# Editing a nanobody against a bacterial CaMKII association-domain protein

The target was a bacterial calcium/calmodulin-dependent protein kinase II (CaMKII) association-domain protein.

Target sequence: MKYDQEISALFDAWNEAIQSGDPDRVTALYAFNGILLPTVSNQVRHNHAEIRDYFVHFLAKKPKGTINESNIRVYNDIAINSGVYTFDFSPPDGEPFSVTGRFTYVYQWFGDHWLIIEHHSSMMPEK

Starting nanobody, numbered sequentially along the chain: DVQLQASGGGSVQAGGSLRLSCVASQNISDFTILGWYRQVPGSQRERVALIYPDLSLYAGSVEGRFTISRDNAKNSIYLQMNNLKPEDSAVYYCRAIRGIIYWGQGTQVTVSS

Modelled complex:
Amino acid sequence: MKYDQEISALFDAWNEAIQSGDPDRVTALYAFNGILLPTVSNQVRHNHAEIRDYFVHFLAKKPKGTINESNIRVYNDIAINSGVYTFDFSPPDGEPFSVTGRFTYVYQWFGDHWLIIEHHSSMMPEK
Amino acid sequence: DVQLQASGGGSVQAGGSLRLSCVASQNISDFTILGWYRQVPGSQRERVALIYPDLSLYAGSVEGRFTISRDNAKNSIYLQMNNLKPEDSAVYYCRAIRGIIYWGQGTQVTVSS
Repeated sequence: MKYDQEISALFDAWNEAIQSGDPDRVTALYAFNGILLPTVSNQVRHNHAEIRDYFVHFLAKKPKGTINESNIRVYNDIAINSGVYTFDFSPPDGEPFSVTGRFTYVYQWFGDHWLIIEHHSSMMPEK
Repeated sequence: DVQLQASGGGSVQAGGSLRLSCVASQNISDFTILGWYRQVPGSQRERVALIYPDLSLYAGSVEGRFTISRDNAKNSIYLQMNNLKPEDSAVYYCRAIRGIIYWGQGTQVTVSS
């Protein structure tokens, strides 16, 4: 069974969306009631307006993601991808820098496509 | 048993246009993710464009010049390529995903100066 390839490809779509510079494109990949727990904001994002607000700021730094580790599990209409990713940022007004984080994406099947219903990203705690 | 038949490649001068087509052996509405990739010799295949779920997403190098589309009635995926540049020369592959990845055979695009 090759659902791992399909779920892995959902990150590729998300990664192209954040590279587009348009926060509406990446926001559209979340369910209307999706939850985002971003690495560098204390505020949990509970809907498209709040998720979009986060991505307006995140996309300003021109991020590009790379998966370092991915663990995919599929349970009927729910899929989970957990691991480690690295973002390379190329901000217009500053020096390039990278941030590595731990992630969980939870996807739900909506009859003909997957949407993100939970996304948690946290910093690497060890030096 | 899914088959993807890509066509529409050819030679064109810089600034020109080409339209690639990819016909699937079954309903393309059954696939989750549709896309076009390209490869130059000695490099990995690179993503050019995706449709997912109803969004069209593009690599930065082709944004504004290429348009991906689908026609469910004709079981076809298209890539309209405008304002072609020599760096767009590659073998182009269509790709569809339903559980696993299905690739079309390549179609060569050659853009001369």

The structures and binding effects described here, however plausible, were computed and not measured.

## Round 1: Ile101Ser

Engineered into the starting nanobody, Ile101Ser tightened predicted binding. In the binder's CDR3 loop, Ile101 had rested against the target's Gln5 and hydrogen-bonded to it through the backbone. Serine hydrogen-bonded to the same residue, and its small hydroxyl probably suited the glutamine's polar amide better than a hydrocarbon did.

Elsewhere, binder Leu50 gained contact with target Asp12, the backbone of binder Ala59 formed a hydrogen bond to target Glu16, and binder Leu55 lost touch with target Ala28. This variant became the template, the best design so far and the basis for further edits.

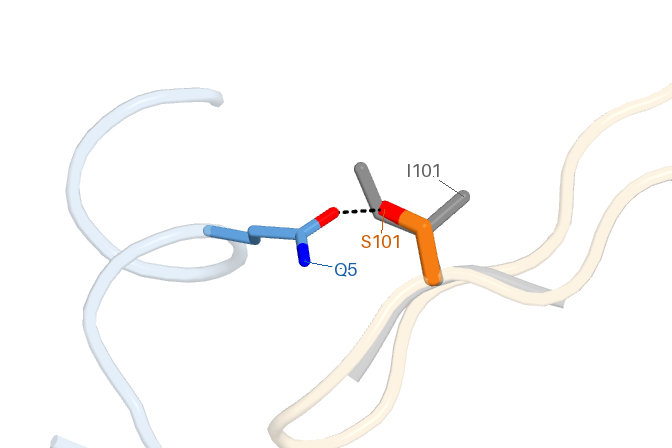
Ile101Ser beside target Gln5, with the old side chain in gray, the new one in orange and the target residue in blue. Each close-up shows one of several predicted models, with close polar atoms joined by dashes; some don't hold up in repeat predictions, and the text doesn't count them.

## Round 2: Thr32Ile/Tyr52Val

The Thr32Ile/Tyr52Val variant was assessed next, and its predicted binding was far weaker than the template's. In CDR1, Thr32 had lain against target Glu6 and hydrogen-bonded to it. In CDR2, Tyr52 had nestled among target Leu10, Ala13, Leu29 and His113, with a hydrogen bond to the backbone of target Trp114.

The variant could not be placed reliably on the target. Both edits removed a hydroxyl, and valine also lacked the reach of the aromatic ring, so either could have been responsible. Neither was kept.

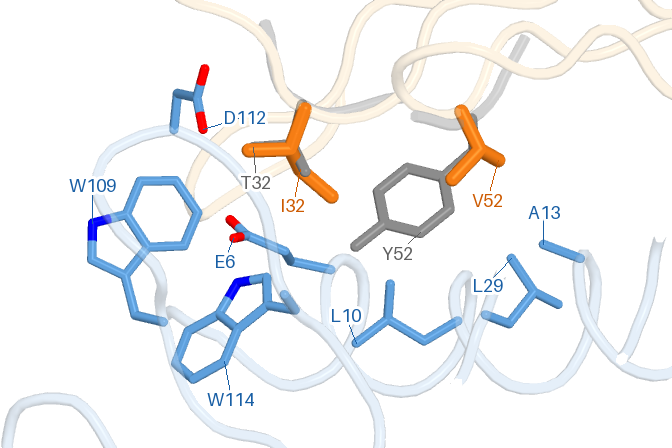
Thr32Ile/Tyr52Val with target Glu6, Leu10, Ala13, Leu29, Trp109, Asp112 and Trp114.

## Round 3: Ile33Phe/Ser101Thr

Ile33Phe/Ser101Thr gave a nanobody modelled as a much looser binder than the template. Ile33 in CDR1 had touched Ala9 on a target helix, while binder Ser101 hydrogen-bonded to target Gln5. No dependable complex emerged after the edits. A phenyl ring may have been too bulky so close to the helix, and threonine's extra methyl may have hindered the hydrogen bond, but this round could not separate the two effects. The template stood.

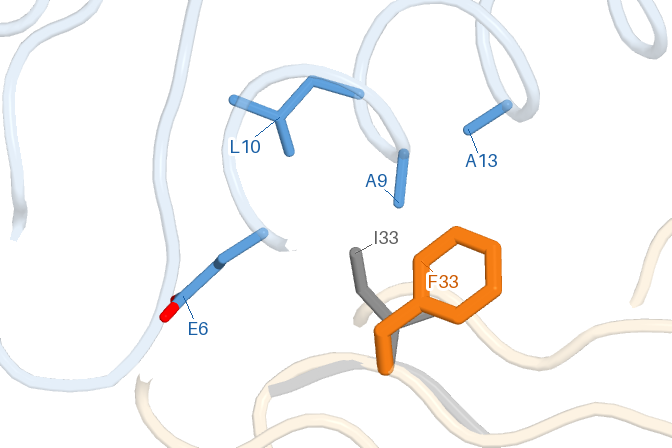
The Ile33Phe edit with target Glu6, Ala9, Leu10 and Ala13.

## Round 4: Pro53Ala

Bearing Pro53Ala, the nanobody was predicted to bind with about the same strength. Alanine at this CDR2 position leaned on target His113 as proline had, suggesting that the contact did not need proline's ring. Binder Leu55 exchanged target Arg25 for Leu29, and binder Leu50 lost contact with target Asp12. The template kept its proline.

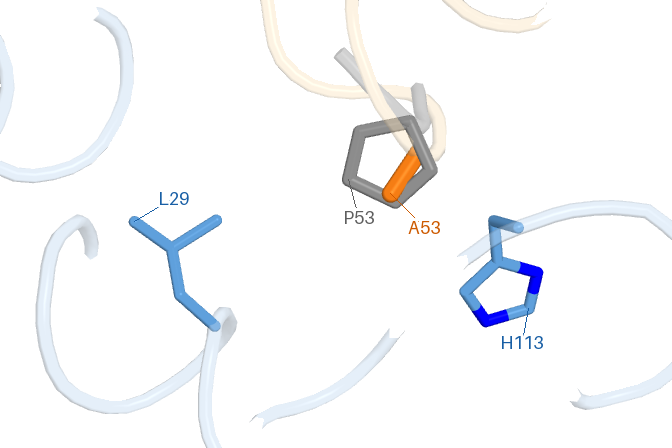
Pro53Ala beside target Leu29 and His113.

## Round 5: Asp30Arg/Ile33Val

With Asp30Arg/Ile33Val in CDR1, computed affinity increased relative to the template. Neither aspartate nor arginine at binder position 30 made a lasting contact with the target. Val33, one carbon smaller than isoleucine, preserved the nonpolar contact with target Ala9, and binder Leu57 gained contact with target Glu16.

The charge reversal may have suited an acidic target surface from a distance, or valine may have fitted more comfortably against the helix. Neither edit could be credited alone, and both entered the template.

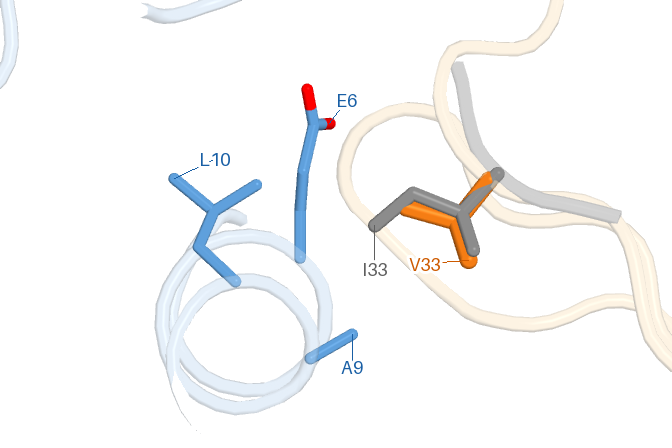
The Ile33Val edit with target Glu6, Ala9 and Leu10.

## Round 6: Tyr52Glu/Gly99Ala

Introduced into the template, Tyr52Glu/Gly99Ala greatly loosened predicted binding. The nanobody also docked differently. Away from tyrosine's largely nonpolar site, binder Glu52 lay against target Phe32 and His48, hydrogen-bonded to that histidine and formed a salt bridge with target Arg52. In CDR3, Gly99 had made a backbone hydrogen bond to target Glu6, whereas Ala99 only grazed target Arg25 and Leu29.

A charged side chain was probably ill-suited to the tyrosine's site, though alanine could also have altered the CDR3 loop. Despite the new contacts, both edits were dropped.

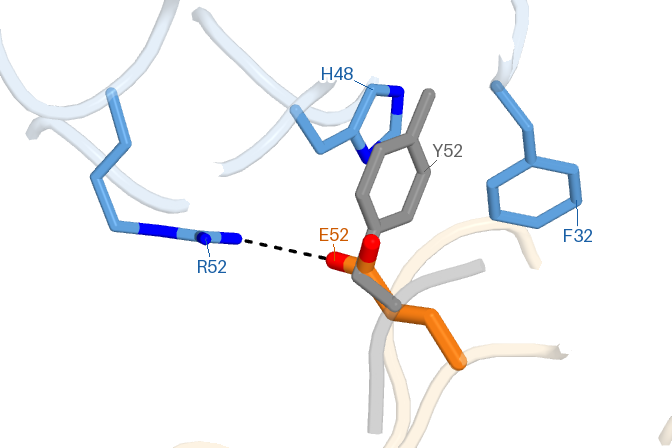
Tyr52Glu with target Phe32, His48 and Arg52, the old binder laid onto the new pose.

## Round 7: Arg95Thr

For the Arg95Thr variant, modelled binding was far weaker than the template's. Arg95 in CDR3 had hydrogen-bonded to target Gln5, and with threonine the nanobody's placement became uncertain. Threonine can form hydrogen bonds too, but was probably too short to span this gap. Arginine stayed.

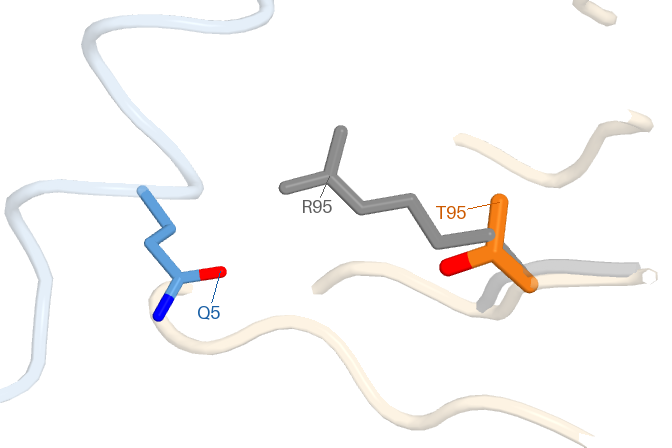
Arg95Thr near target Gln5, the variant laid onto the template's pose.

## Round 8: Pro53Ala

Pro53Ala, now evaluated on the template carrying Arg30 and Val33, produced a binder predicted to be about as tight as that template. Alanine again maintained the contact with target His113, and binder Leu55 again moved from target Arg25 to Leu29. The position thus seemed to accept either small side chain in both backgrounds. The edit was not adopted.

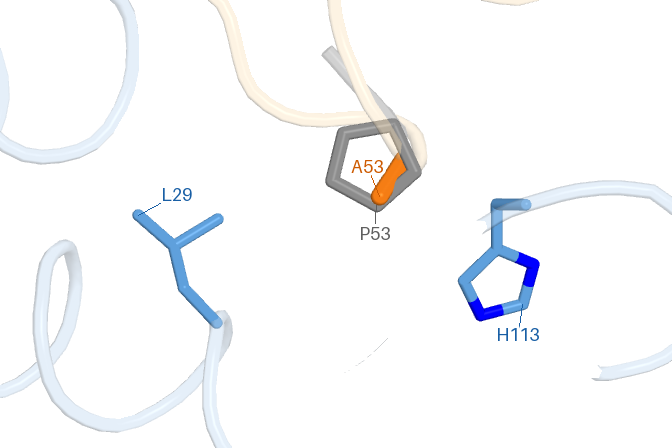
Pro53Ala with target Leu29 and His113.

## Round 9: Ser101Ile

Carrying Ser101Ile, the nanobody was expected to bind much less strongly. Restoring the original isoleucine removed the hydroxyl beside target Gln5, and no trustworthy binding arrangement was found. This supported the inference from round 1 that a small polar residue suited the site. The starting nanobody had docked with isoleucine here, however, and the contacts did not explain that difference. Serine remained.

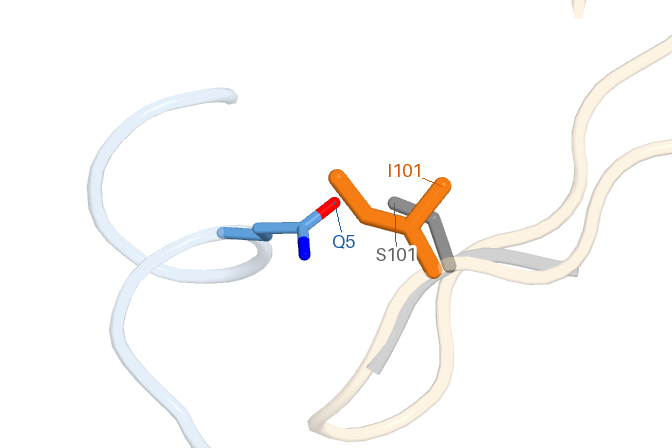
Ser101Ile near target Gln5, the variant superimposed on the template's pose.

## Round 10: Leu55Tyr

With Leu55Tyr in CDR2, computed affinity fell far below the template's. Leu55 had rested against target Arg25, whose side chain offers a nonpolar stretch below its charged tip. The variant bound in a different orientation, with Tyr55 against target His48 and Ala49. The larger, stiffer ring may not have fitted where leucine had. The template was unchanged.

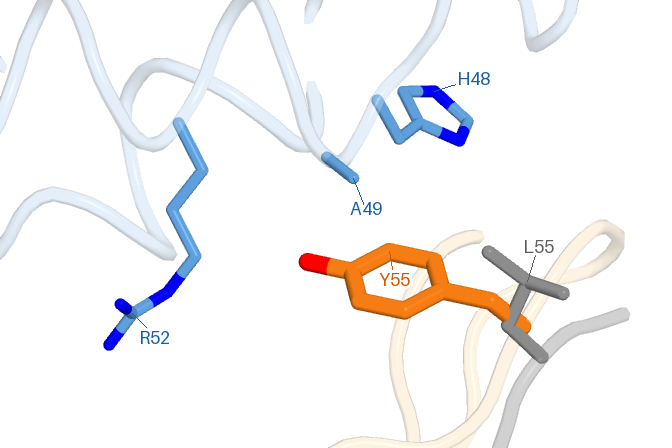
Leu55Tyr with target His48, Ala49 and Arg52, the old binder laid onto the new pose.

## Round 11: Tyr52Ser

Built into the template, Tyr52Ser sharply weakened predicted binding. Tyrosine had contacted target Leu10, Ala13, Leu29 and His113 while hydrogen-bonding to the Trp114 backbone, but the serine variant had no well-defined docking position. This edit isolated binder position 52 and suggested that a hydroxyl alone was insufficient. The ring probably both filled the site and carried the hydroxyl to its partner. Tyrosine was retained.

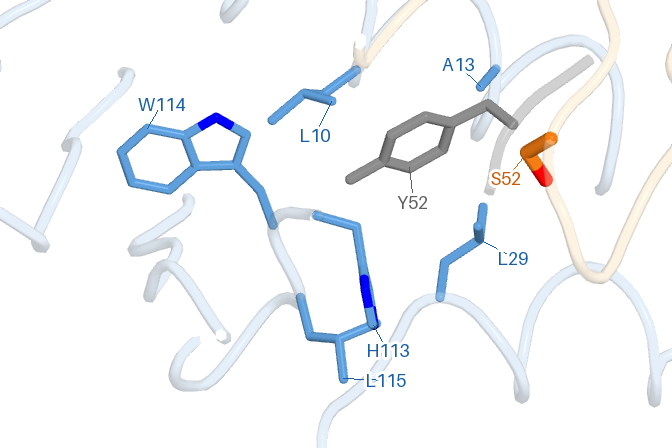
Tyr52Ser among target Leu10, Ala13, Leu29, His113, Trp114 and Leu115, the variant laid onto the template's pose.

## Round 12: Arg98Gly

When the Arg98Gly variant was assessed, its modelled binding was far weaker than the template's. Arg98 in CDR3 had formed a salt bridge with target Glu6 and lain against target Trp109. With glycine, the complex could not be predicted with confidence. Lost charge, lost contact surface and a more flexible loop were all plausible causes, and the edit was discarded.

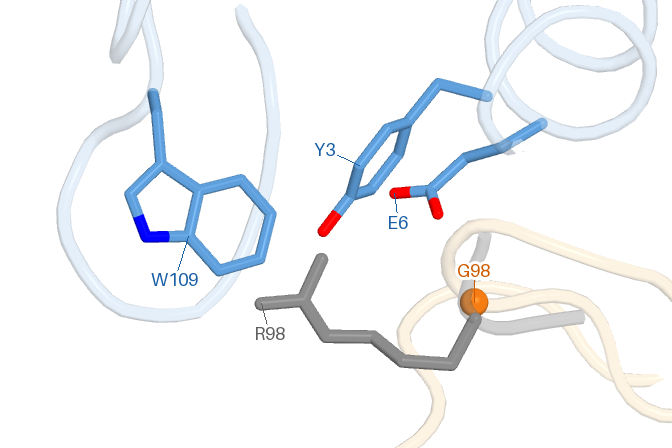
Arg98Gly with target Tyr3, Glu6 and Trp109, the variant laid onto the template's pose.

## Round 13: Arg98Ile

Arg98Ile yielded a nanobody predicted to be a much looser binder than the template. Isoleucine could in principle offer nonpolar surface to target Trp109, but it could not pair with the charge of target Glu6, and no reliable placement emerged. Hydrophobic bulk apparently did not replace arginine, which stayed.

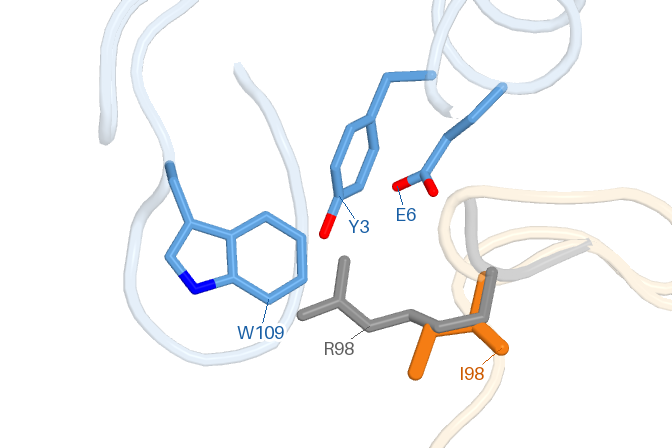
Arg98Ile with target Tyr3, Glu6 and Trp109, the variant superimposed on the template's pose.

## Round 14: Arg98Val

Bearing Arg98Val, the nanobody was computed to bind far less strongly. Its position on the target was again unresolved. Glycine, isoleucine and valine all lacked arginine's charge and length, so the site between target Glu6 and Trp109 probably needed one or both. The template kept Arg98.

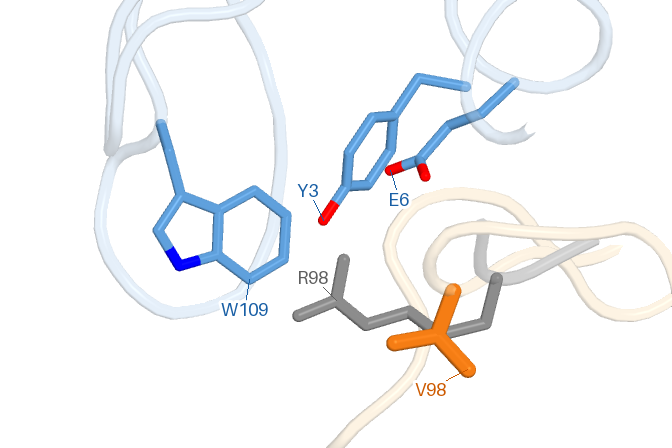
Arg98Val beside target Tyr3, Glu6 and Trp109.

## Round 15: Ser101Thr

With Ser101Thr alone, predicted affinity decreased relative to the template. Threonine hydrogen-bonded to target Gln5 just as serine had, so the contacts did not explain the loss. Since threonine and isoleucine both branch next to the backbone, that shape may have been awkward here. The steeper fall in round 3 hinted at a further cost from Ile33Phe, although the templates differed. Serine was kept.

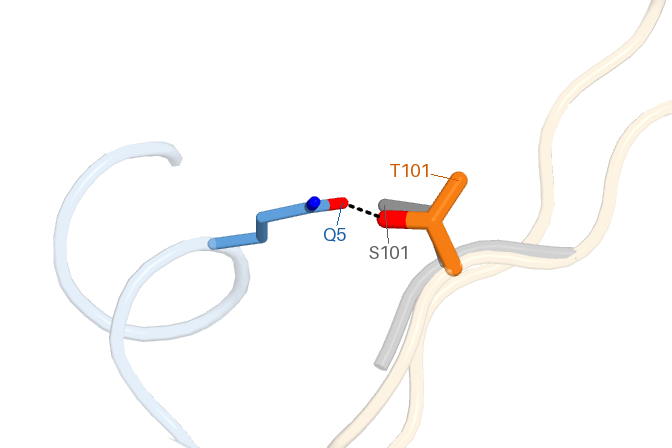
Ser101Thr beside target Gln5.

## Round 16: Thr32Leu

Engineered into the template, Thr32Leu greatly loosened modelled binding. Leucine still touched target Glu6 and also reached target Trp109 and His113, but threonine's hydrogen bond to Glu6 was gone. Covering a carboxylate without supplying a polar partner is generally costly, which may have outweighed the added contact. The same reasoning could apply to Thr32Ile in round 2. Threonine remained.

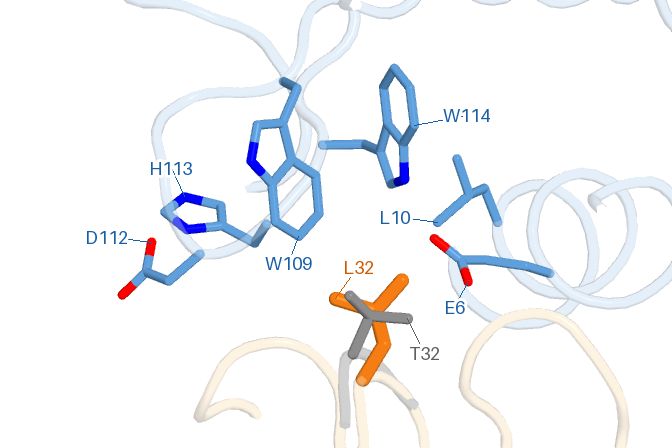
Thr32Leu with target Glu6, Leu10, Trp109, Asp112, His113 and Trp114.

## Round 17: Ile100Pro

For the Ile100Pro variant, predicted binding was stronger than the template's. Both residues at this CDR3 position merely brushed target Lys2, so the contacts offered no explanation. Proline restricts the backbone and may have steadied the loop carrying binder Arg98, Gly99 and Ser101. The edit was adopted.

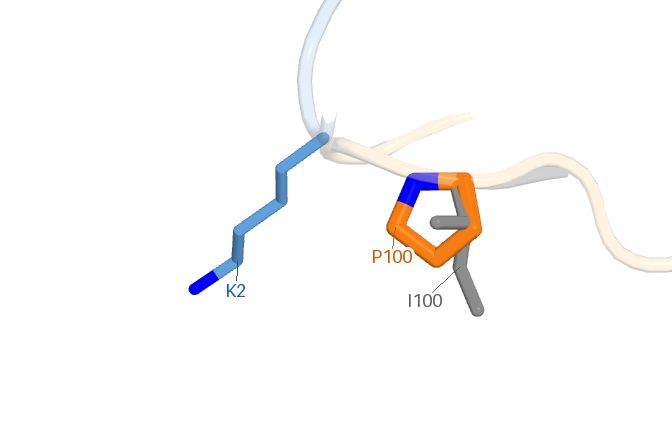
Ile100Pro beside target Lys2.

## The resulting design

The best design carried Asp30Arg/Ile33Val/Ile100Pro/Ile101Ser. It was predicted to bind far better than the starting nanobody, and its interface was modelled with confidence.

Final sequence: DVQLQASGGGSVQAGGSLRLSCVASQNISRFTVLGWYRQVPGSQRERVALIYPDLSLYAGSVEGRFTISRDNAKNSIYLQMNNLKPEDSAVYYCRAIRGPSYWGQGTQVTVSS

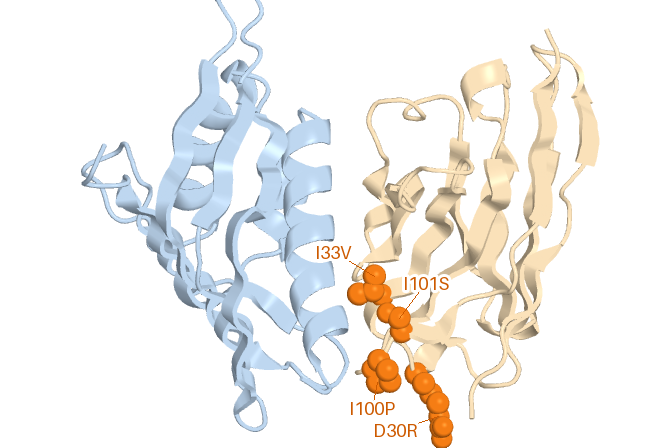
The whole final complex, with the target in pale blue, the binder in pale orange and the side chains that differ from the start as orange spheres.

## What this target wants from a binder

The predictions favored tyrosine at binder position 52, with its ring among target Leu10, Ala13, Leu29 and His113 and a hydrogen bond to the Trp114 backbone. They also favored polar partners for the target's first helix. Target Glu6 was met by the binder's Thr32, the long, positive Arg98 and the Gly99 backbone, while target Gln5 was met by Arg95 and a small, unbranched Ser101.

Around these, the preferred binder had valine at 33 (gained together with arginine at 30), proline or alanine at 53, leucine at 55 and proline at 100. Framework salt bridges joined binder Arg47 to target Asp12 and Glu16, and binder Glu63 to target Arg25. These persisted, as did contacts from binder Leu50, Leu57 and Ile97, but no edit tested their importance.

The predictions argued against replacing Tyr52, shortening Arg95 or Arg98, putting hydrocarbon side chains at 32 or branched ones at 101, and adding an aromatic ring at 55 or, less certainly, at 33.